# Tuning a minibinder against a plant ADP-ribosylation factor

The target is ADP-ribosylation factor from Mesangiospermae.

Target sequence: MGLTFTKLFSRLFAKKEMRILMVGLDAAGKTTILYKLKLGEIVTTIPTIGFNVETVEYKNISFTVWDVGGQDKIRPLWRHYFQNTQGLIFVVDSNDRDRIVEARDELHRMLNEDELRDAVLLVFANKQDLPNAMNAAEITDKLGLHSLRQRHWYIQSTCATSGEGLYEGLDWLSNNIASKG

Starting minibinder: QEKEYNLANPEDFEEYMEKFEEIEKEYKEAKKKVEEGGSEEDEERLFILYIEYIFMLIRLVLAQ

A model of the two together, with the target as the first chain:
């Protein structure tokens, strides 16, 4: 138990610069947590656009979270964060059938970027506690994940209100980034 | 840690946010200490705080 927890990410320290990106469509188009954190590093880059990003670093590992919502003007700034990215976490609201096609389109658009060619993909199928949520198999189909034949990917059901699924997803990610190494 | 939060409950959410802000502060202080020449124990503490901070941040983002 404690060994597993302390092993998370530990295998990545031998690698050179590593970036893990966490992105996804924000439900209702807002990201309250990133706003409350008042963006450290990225604020100097997008003072007039309202792009919210938080980066947490330890040694060679950089974990960056941002909100991807319909802002085509700021997409060129995203390429800065794609460089040296070894892991991409894409978050889906499992209960939002109205936006699942938009989520698919954004995901595939990102995966076509050359800088993300070698990144492993973790999909968090979030909000699985809701009674009408799409299950992981349905989300796999609607996101077109099986068409990603050259991509190492995994889908993990999560419930953020309880925290279920988070450790398991991150454990997969850290193991599979390290194994490509 | 020992308390199980339900982030759909407003009181739990506020308590979780207070804990998250506390962990964020401790992480930033520990990071600065290691950058200024921390001991091996300081680096171990920073790693533990880094993991805690990442898990709490991810959960908050997903709870949106």
């Amino acid at each position: 138990m404690g060994l597993t927890f302390t092993k998370l990410f530990s295998r990545l320290f031998a690698k050179k610069e590593m970036r893990i990106l966490m992105v996804g469509l924000d439900a209702a188009g807002k990201t309250t947590i990133l706003y409350k954190l008042k963006l450290g590093e990225i604020v100097t880059t997008i003072p007039t656009i309202g792009f919210n990003v938080e980066t947490v670093e330890y040694k060679n590992i950089s974990f960056t979270v941002w909100d991807v919502g319909g802002q085509d003007k700021i997409r060129p700034l995203w390429r800065h964060y794609f460089q040296n990215t070894q892991g991409l976490i894409f978050v889906v609201d499992s209960n939002d059938r109205d936006r699942i096609v938009e989520a698919r389109d954004e995901l595939h658009r990102m995966l076509n970027e050359d800088e993300l060619r070698d990144a492993v993909l973790l999909v968090f199928a979030n909000k699985q506690d809701l009674p009408n949520a799409m299950n992981a198999a349905e989300i796999t189909d609607k996101l077109g994940l099986h068409s990603l034949r050259q991509r190492h990917w995994y889908i993990q059901s999560t419930c953020a209100t309880s925290g279920e699924g988070l450790y398991e997803g991150l454990d997969w990610l850290s193991n599979n980034i390290a194994s490509k190494g | 840690q020992e308390k199980e939060y339900n982030l759909a409950n407003p009181e739990d959410f506020e308590e979780y946010m207070e804990k998250f802000e506390e962990i964020e502060k401790e992480y930033k202080e520990a990071k600065k200490k290691v950058e200024e020449g921390g001991s091996e124990e300081d680096e171990e503490r920073l790693f533990i705080l880094y993991i805690e901070y990442i898990f709490m941040l991810i959960r908050l983002v997903l709870a949106q």

Every structure and binding effect described here is computed rather than measured.

## 1. E to S at position 43

If E to S is introduced at position 43, in the binder's second helix, the predicted verdict for binding is impairment. Neither the mutant nor the starting design docks convincingly, so contacts cannot explain the difference. The starting design remains the template, meaning the best design so far, on which the next mutant is built.

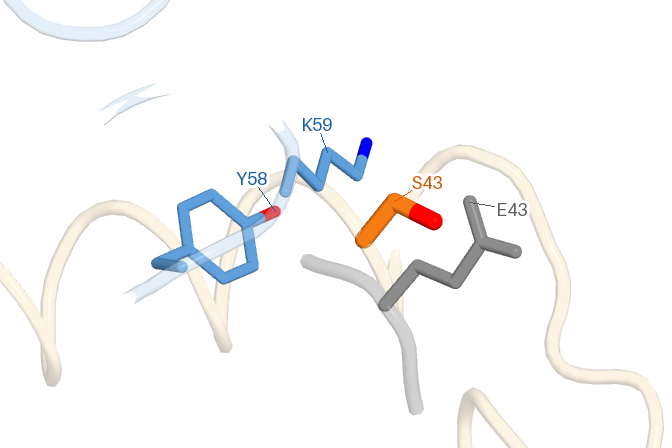
E to S at position 43, with the old side chain in gray, the new one in orange, and target residues Y58 and K59 in blue. These views use one predicted model apiece and draw its polar contacts as dashes; some don't hold up in repeat predictions, and the text doesn't count them.

## 2. Y to Q at position 50

When it comes to Y to Q at position 50, also in helix 2, modelled binding gets worse. There is no reliable pose for either version, though one plausible reading is that a flexible, polar amide cannot replace a broad aromatic ring here. The template keeps Y50.

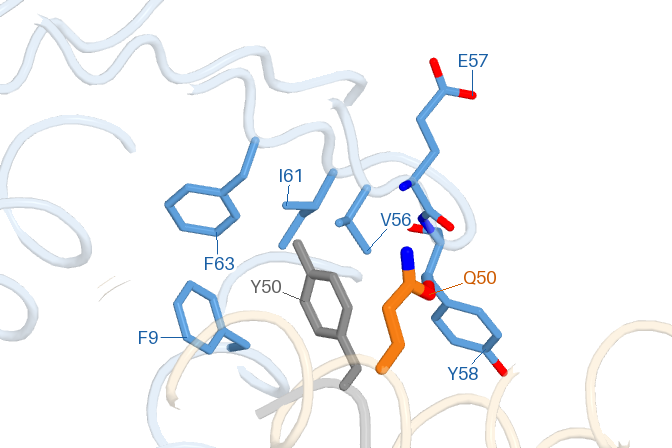
Y to Q at position 50, with target residues including F9, V56 and Y58.

## 3. I to K at position 54

With I to K at position 54 in helix 2, the predicted interaction loses strength against the template. The swap puts a positive charge where a branched hydrocarbon sat, which could be costly in oily surroundings. Without a dependable pose that remains a guess, and I54 stays.

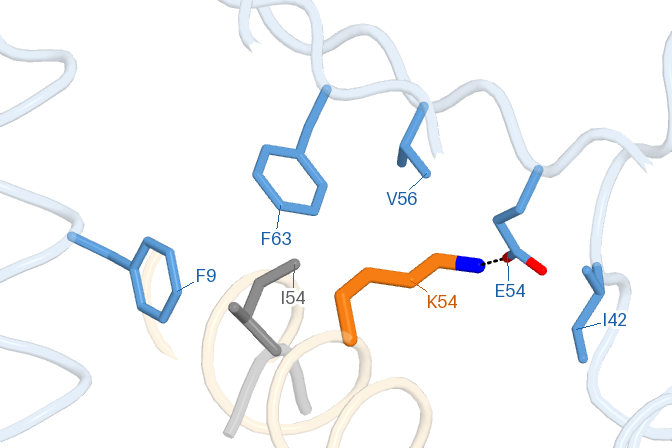
I to K at position 54, with target residues including E54, V56 and F63.

## 4. F to I at position 55

The computed effect of F to I at position 55 is neutral. The new helix 2 isoleucine rests against target M1, F5 and F9, a reasonable hydrophobic match, but the template has no trustworthy pose to compare it with. The swap is not carried forward.

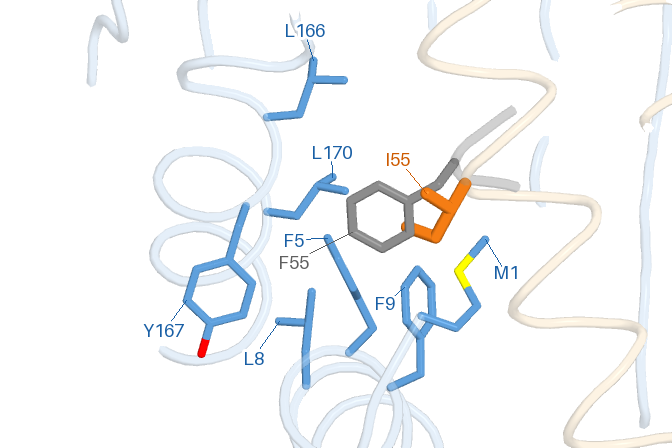
F to I at position 55, with target residues including M1, F5 and F9.

## 5. E to R at position 52

For E to R at position 52, affinity is estimated to be lower than the template's. This reverses a charge on helix 2, but placement on the target is uncertain both before and after, leaving the cause unresolved. The glutamate stays.

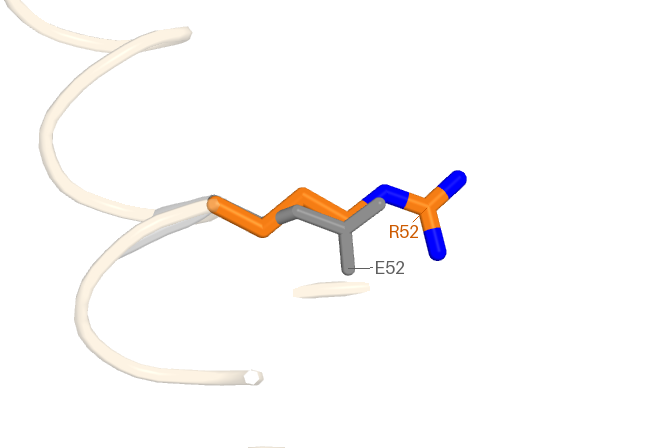
E to R at position 52, with the old binder laid onto the new pose and no target residue close enough to draw.

## 6. L to V at position 60

The predicted outcome for L to V at position 60, compared with the template, is a wash. The side chain, late in helix 2, becomes shorter while staying hydrophobic. Neither version settles into a clear pose, and the template is unchanged.

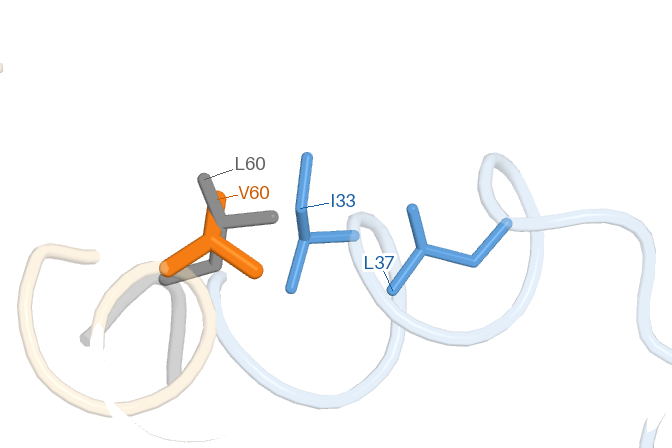
L to V at position 60, with target I33 and L37.

## 7. L to M at position 62

If L to M is introduced at position 62, binding is expected to improve. The binder now takes up a well-defined pose. Near the end of helix 2, M62 nestles among target M22, V91, F124, N126, T158, A160 and L166, and its backbone hydrogen-bonds to target N126.

Methionine is longer and more flexible than leucine, which may let it reach into this largely hydrophobic pocket. This mutant becomes the template.

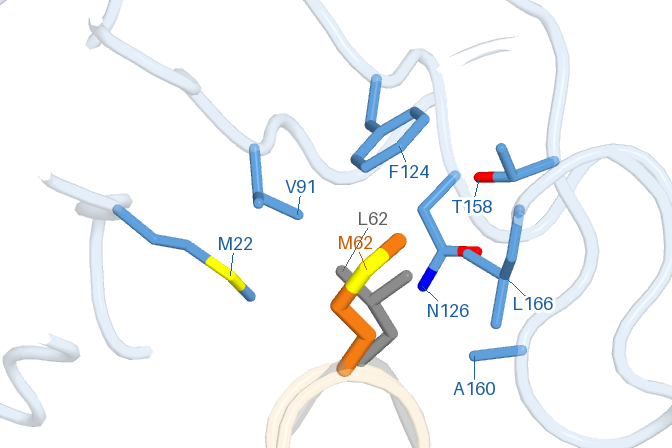
L to M at position 62, with target residues including M22, V91, F124 and N126.

## 8. R to L at position 59

With R to L at position 59, predicted binding gets worse. In the template, this helix 2 arginine hydrogen-bonds to the backbone of target A160, T161 and S162, and lies against target S162, G163 and L166. A leucine side chain cannot donate those bonds, which may be why the pose becomes uncertain. R59 stays.

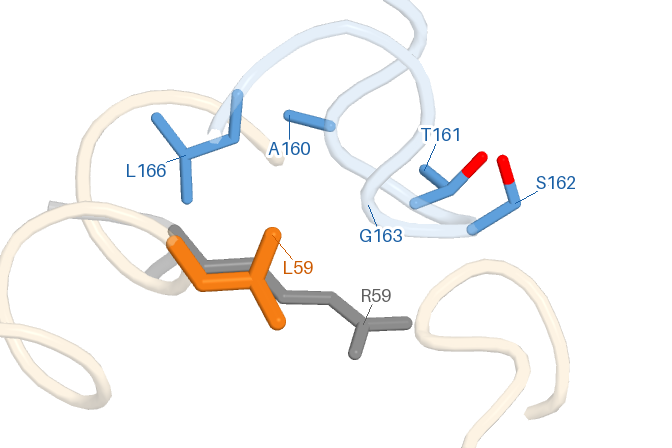
R to L at position 59, with the target's A160 to G163 loop and L166.

## 9. R to I at position 59

The modelled interaction of the mutant with R to I at position 59 is weaker than the template's. Arginine's bonds to the target loop are again unavailable, and no clear pose emerges. Hydrophobic bulk seems a poor substitute for a side chain that can engage exposed backbone carbonyls, and the swap is dropped.

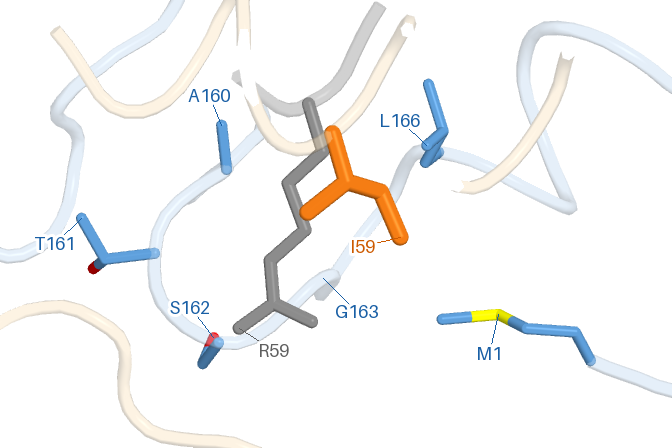
R to I at position 59, with target residues including A160, T161 and S162.

## 10. I to W at position 58, R to F at 59, L to M at 60

The combined effect of I to W at position 58, R to F at position 59 and L to M at position 60 is predicted to be strongly detrimental. In the template's second helix, I58 touches target M22, F63 and L170, R59 holds the target loop, and L60 leans on target I33. The mutant has no reliable pose.

Losing arginine probably contributes, and tryptophan may crowd its site, but the damage cannot be divided among the swaps. None is kept.

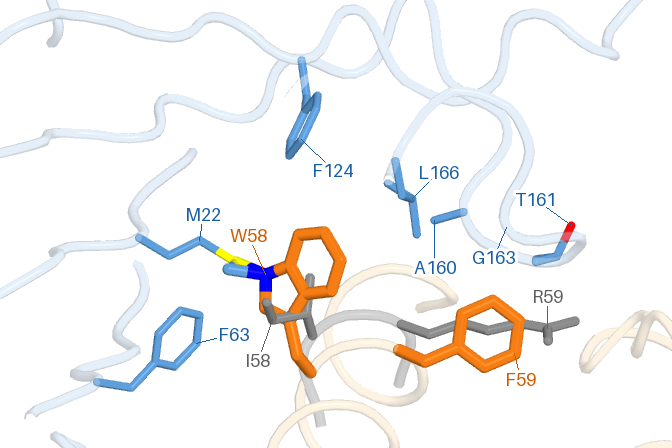
R to F at position 59 and I to W at position 58, with target residues including M22, F63 and T161.

## 11. Y to F at position 50

With Y to F at position 50, affinity is estimated to be higher than the template's. Y50 lies on target V56, E57 and Y58 and hydrogen-bonds to the backbone of that valine. F50 gives up the bond, keeps the packing and adds target I61, suggesting that the ring's fit matters more than the hydroxyl.

Elsewhere, binder E21 and K31 gain salt bridges to target K36 and E57, respectively, and binder F55 reaches target L8. Binder Q1 loses touch with target M1, as does binder M62 with target A160. The template now carries F50.

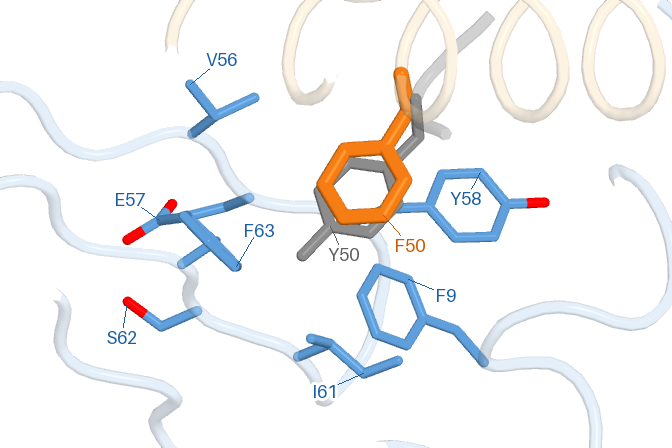
Y to F at position 50, with target residues including V56, E57, Y58 and I61.

## 12. E to R at position 24

The computed outcome for E to R at position 24, set against the template, is a gain. On helix 1, E24 sits close to target E54, another negative charge. R24 removes that pairing and rests against target L39, so relief of repulsion is a likely explanation.

Binder F50 also picks up target F9, and binder I58 picks up target L166, while the salt bridge from binder E21 disappears. The swap joins the template.

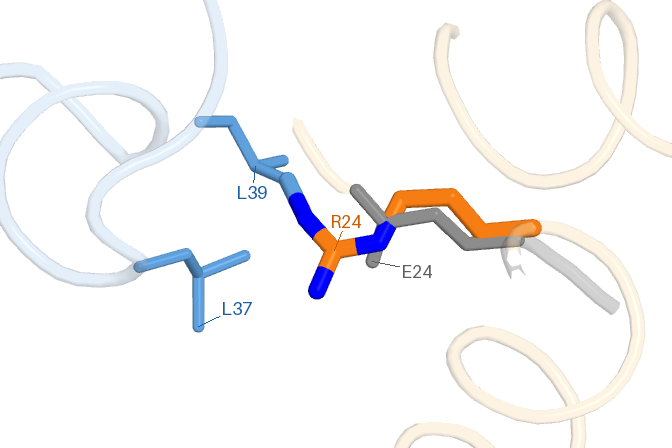
E to R at position 24, with target L37 and L39.

## 13. I to A at position 58

If I to A is introduced at position 58, the predicted verdict is no real change. I58 contacts target M22, F63, L166 and L170, whereas alanine reaches only the methionine. Binder I54 gains a contact with target F9, but the contacts do not fully explain why so much packing is dispensable. The template retains I58.

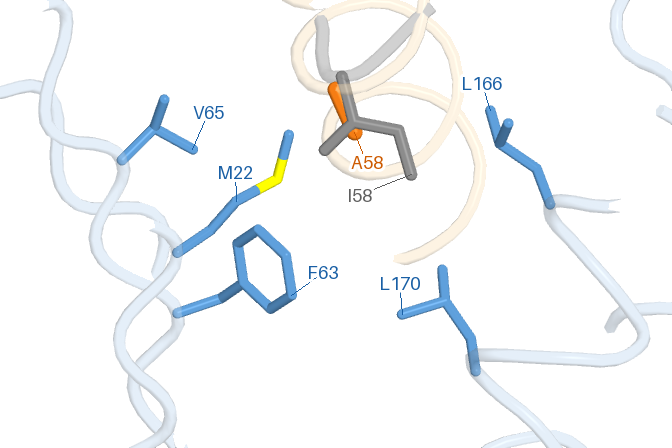
I to A at position 58, with target residues including M22, F63, L166 and L170.

## 14. F to V at position 50, I to L at 58, R to T at 59

When F to V at position 50, I to L at position 58 and R to T at position 59 come together, modelled binding gets much worse. V50 keeps target V56 and Y58 and adds F13, but loses target F9, E57 and I61. L58 preserves most of isoleucine's packing, while T59 only grazes the loop that arginine bonded to.

Other contacts shift too: binder F55 lets go of target L8 and Y167, and the backbone of binder E43 loses its bond to target Y58. The missing ring and arginine are the likeliest causes, though neither is isolated here. All three swaps are discarded.

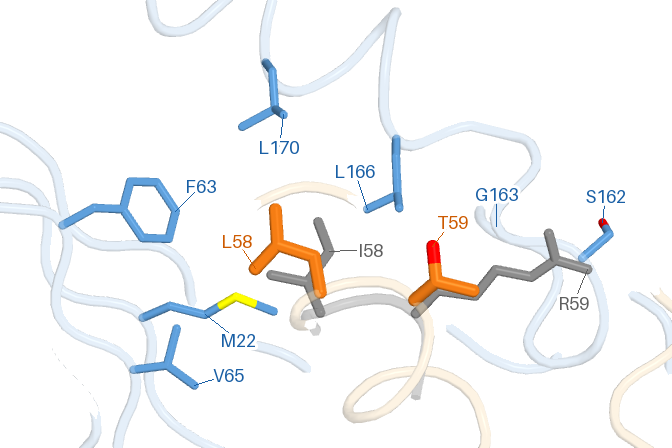
I to L at position 58 and R to T at position 59, with target residues including M22, F63, S162 and L166.

## 15. Y to N at position 53

With Y to N at position 53, the predicted interaction keeps about the strength of the template. This helix 2 residue loses its hydrogen bond to target E54 but still touches target V56. Either the bond contributes little, or small shifts offset it, such as binder R24 meeting target L37. Y53 stays.

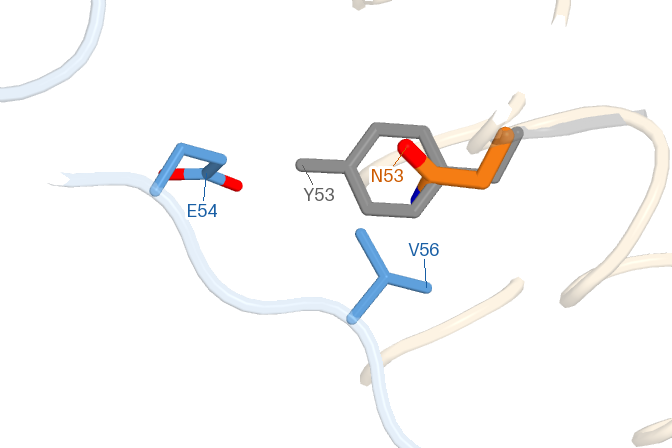
Y to N at position 53, with target E54 and V56.

## 16. A to G at position 8, F to Y at 47, F to W at 50

The computed effect of A to G at position 8, F to Y at position 47 and F to W at position 50 is favorable. Position 8, in a binder loop, only brushes target T161 either way. On helix 2, Y47 keeps target F13 and Y58, loses target T6 and adds a hydrogen bond to the backbone of target L8. W50 retains phenylalanine's partners, adds target F13 and hydrogen-bonds to the backbone of target V56.

Both new rings pair a broad surface with a hydrogen-bond donor, which may suit a hydrophobic patch edged by exposed backbone. There are possible costs, including binder R24 moving near the positive target K38. No single swap can take the credit, and all three enter the template.

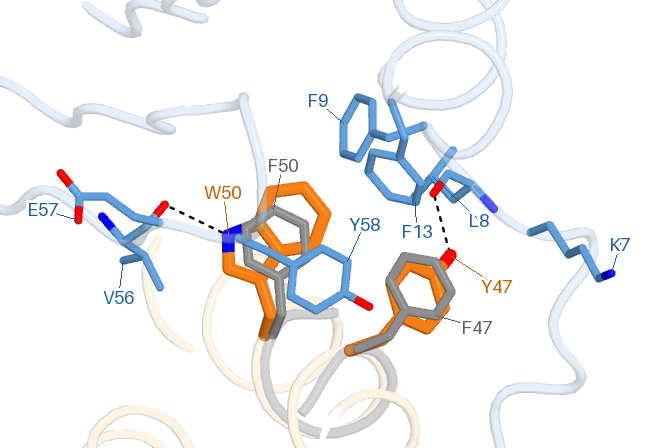
F to W at position 50 and F to Y at position 47, with target residues including L8, F13, V56 and Y58.

## 17. F to L at position 13

For F to L at binder position 13, estimated affinity is close to the template's. This helix 1 phenylalanine makes only glancing contact with target I33, and leucine finds no lasting partner. There seems to be little at stake here, and the template is unchanged.

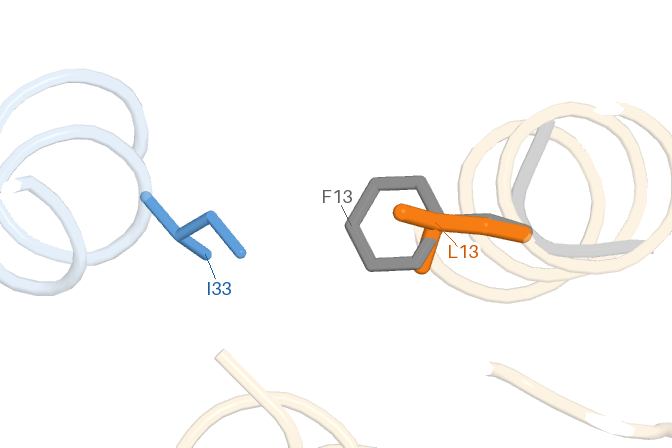
F to L at binder position 13, with target I33.

## 18. Y to I at position 27

The predicted outcome for Y to I at position 27, relative to the template, is a large loss. From helix 1, Y27 lies against target V56 and hydrogen-bonds to the backbone of target E57. Isoleucine makes no consistent contact.

The salt bridge from binder K31 to target E57 also goes, along with the backbone bond from binder E43 to target Y58. Tyrosine's reach and hydroxyl may therefore anchor this whole region to the target strand. Y27 stays.

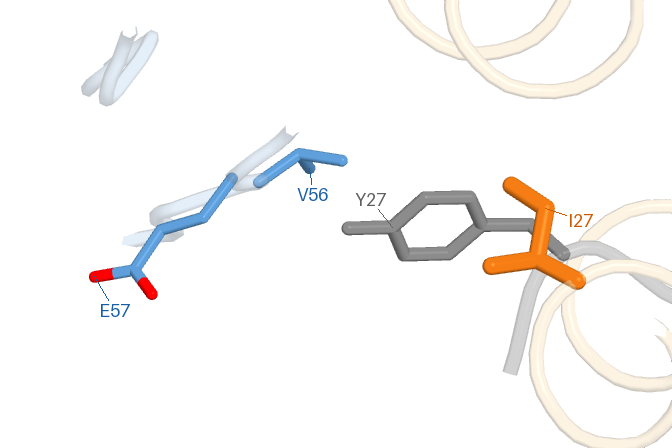
Y to I at position 27, with target V56 and E57.

## What this target wants from a binder

The best design overall is mutant 16, predicted to bind far better than the start and modelled with a confident interface. It carries A to G at position 8, E to R at position 24, F to Y at position 47, Y to W at position 50 and L to M at position 62.

Final sequence: QEKEYNLGNPEDFEEYMEKFEEIRKEYKEAKKKVEEGGSEEDEERLYILWIEYIFMLIRLVMAQ

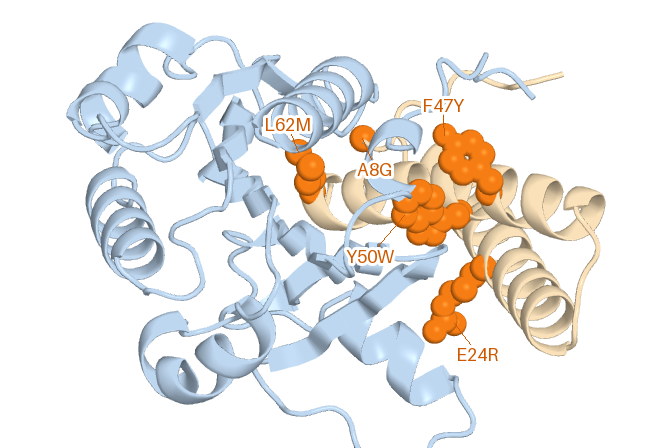
The final complex, with the target in pale blue, the binder in pale orange and side chains that differ from the start as orange spheres.

At the end of helix 2, the predictions favor a flexible hydrophobic methionine at position 62, in the pocket around target M22, V91 and F124. Beside it, they favor arginine at position 59, bonding to the target backbone from A160 to S162. Every mutant that replaces this arginine fares worse.

Along the target strand from V56 to Y58, they favor aromatic rings. Binder Y27, Y47 and W50 each combine packing with a hydrogen bond to target backbone, although the last two are only tested together, alongside G8. At position 50 the ring appears to matter most, since phenylalanine beats tyrosine without any such bond. Nearby, binder I51, I54 and F55 cover hydrophobic target residues including L8, F9, F63 and L166.

On helix 1, the predictions favor positive charge facing the target's acidic residues. In the final model, binder R24 forms salt bridges with target E41 and E54, binder K28 with target E41, and binder K31 with target E57.

Binder positions 13, 53 and 58 each tolerate a smaller side chain. The predictions argue against a negative charge at position 24, lysine at 54, loss of the ring at 27 or 50, and replacement of R59. They also disfavor serine at 43 and arginine at 52 in the starting design, for reasons the models leave open.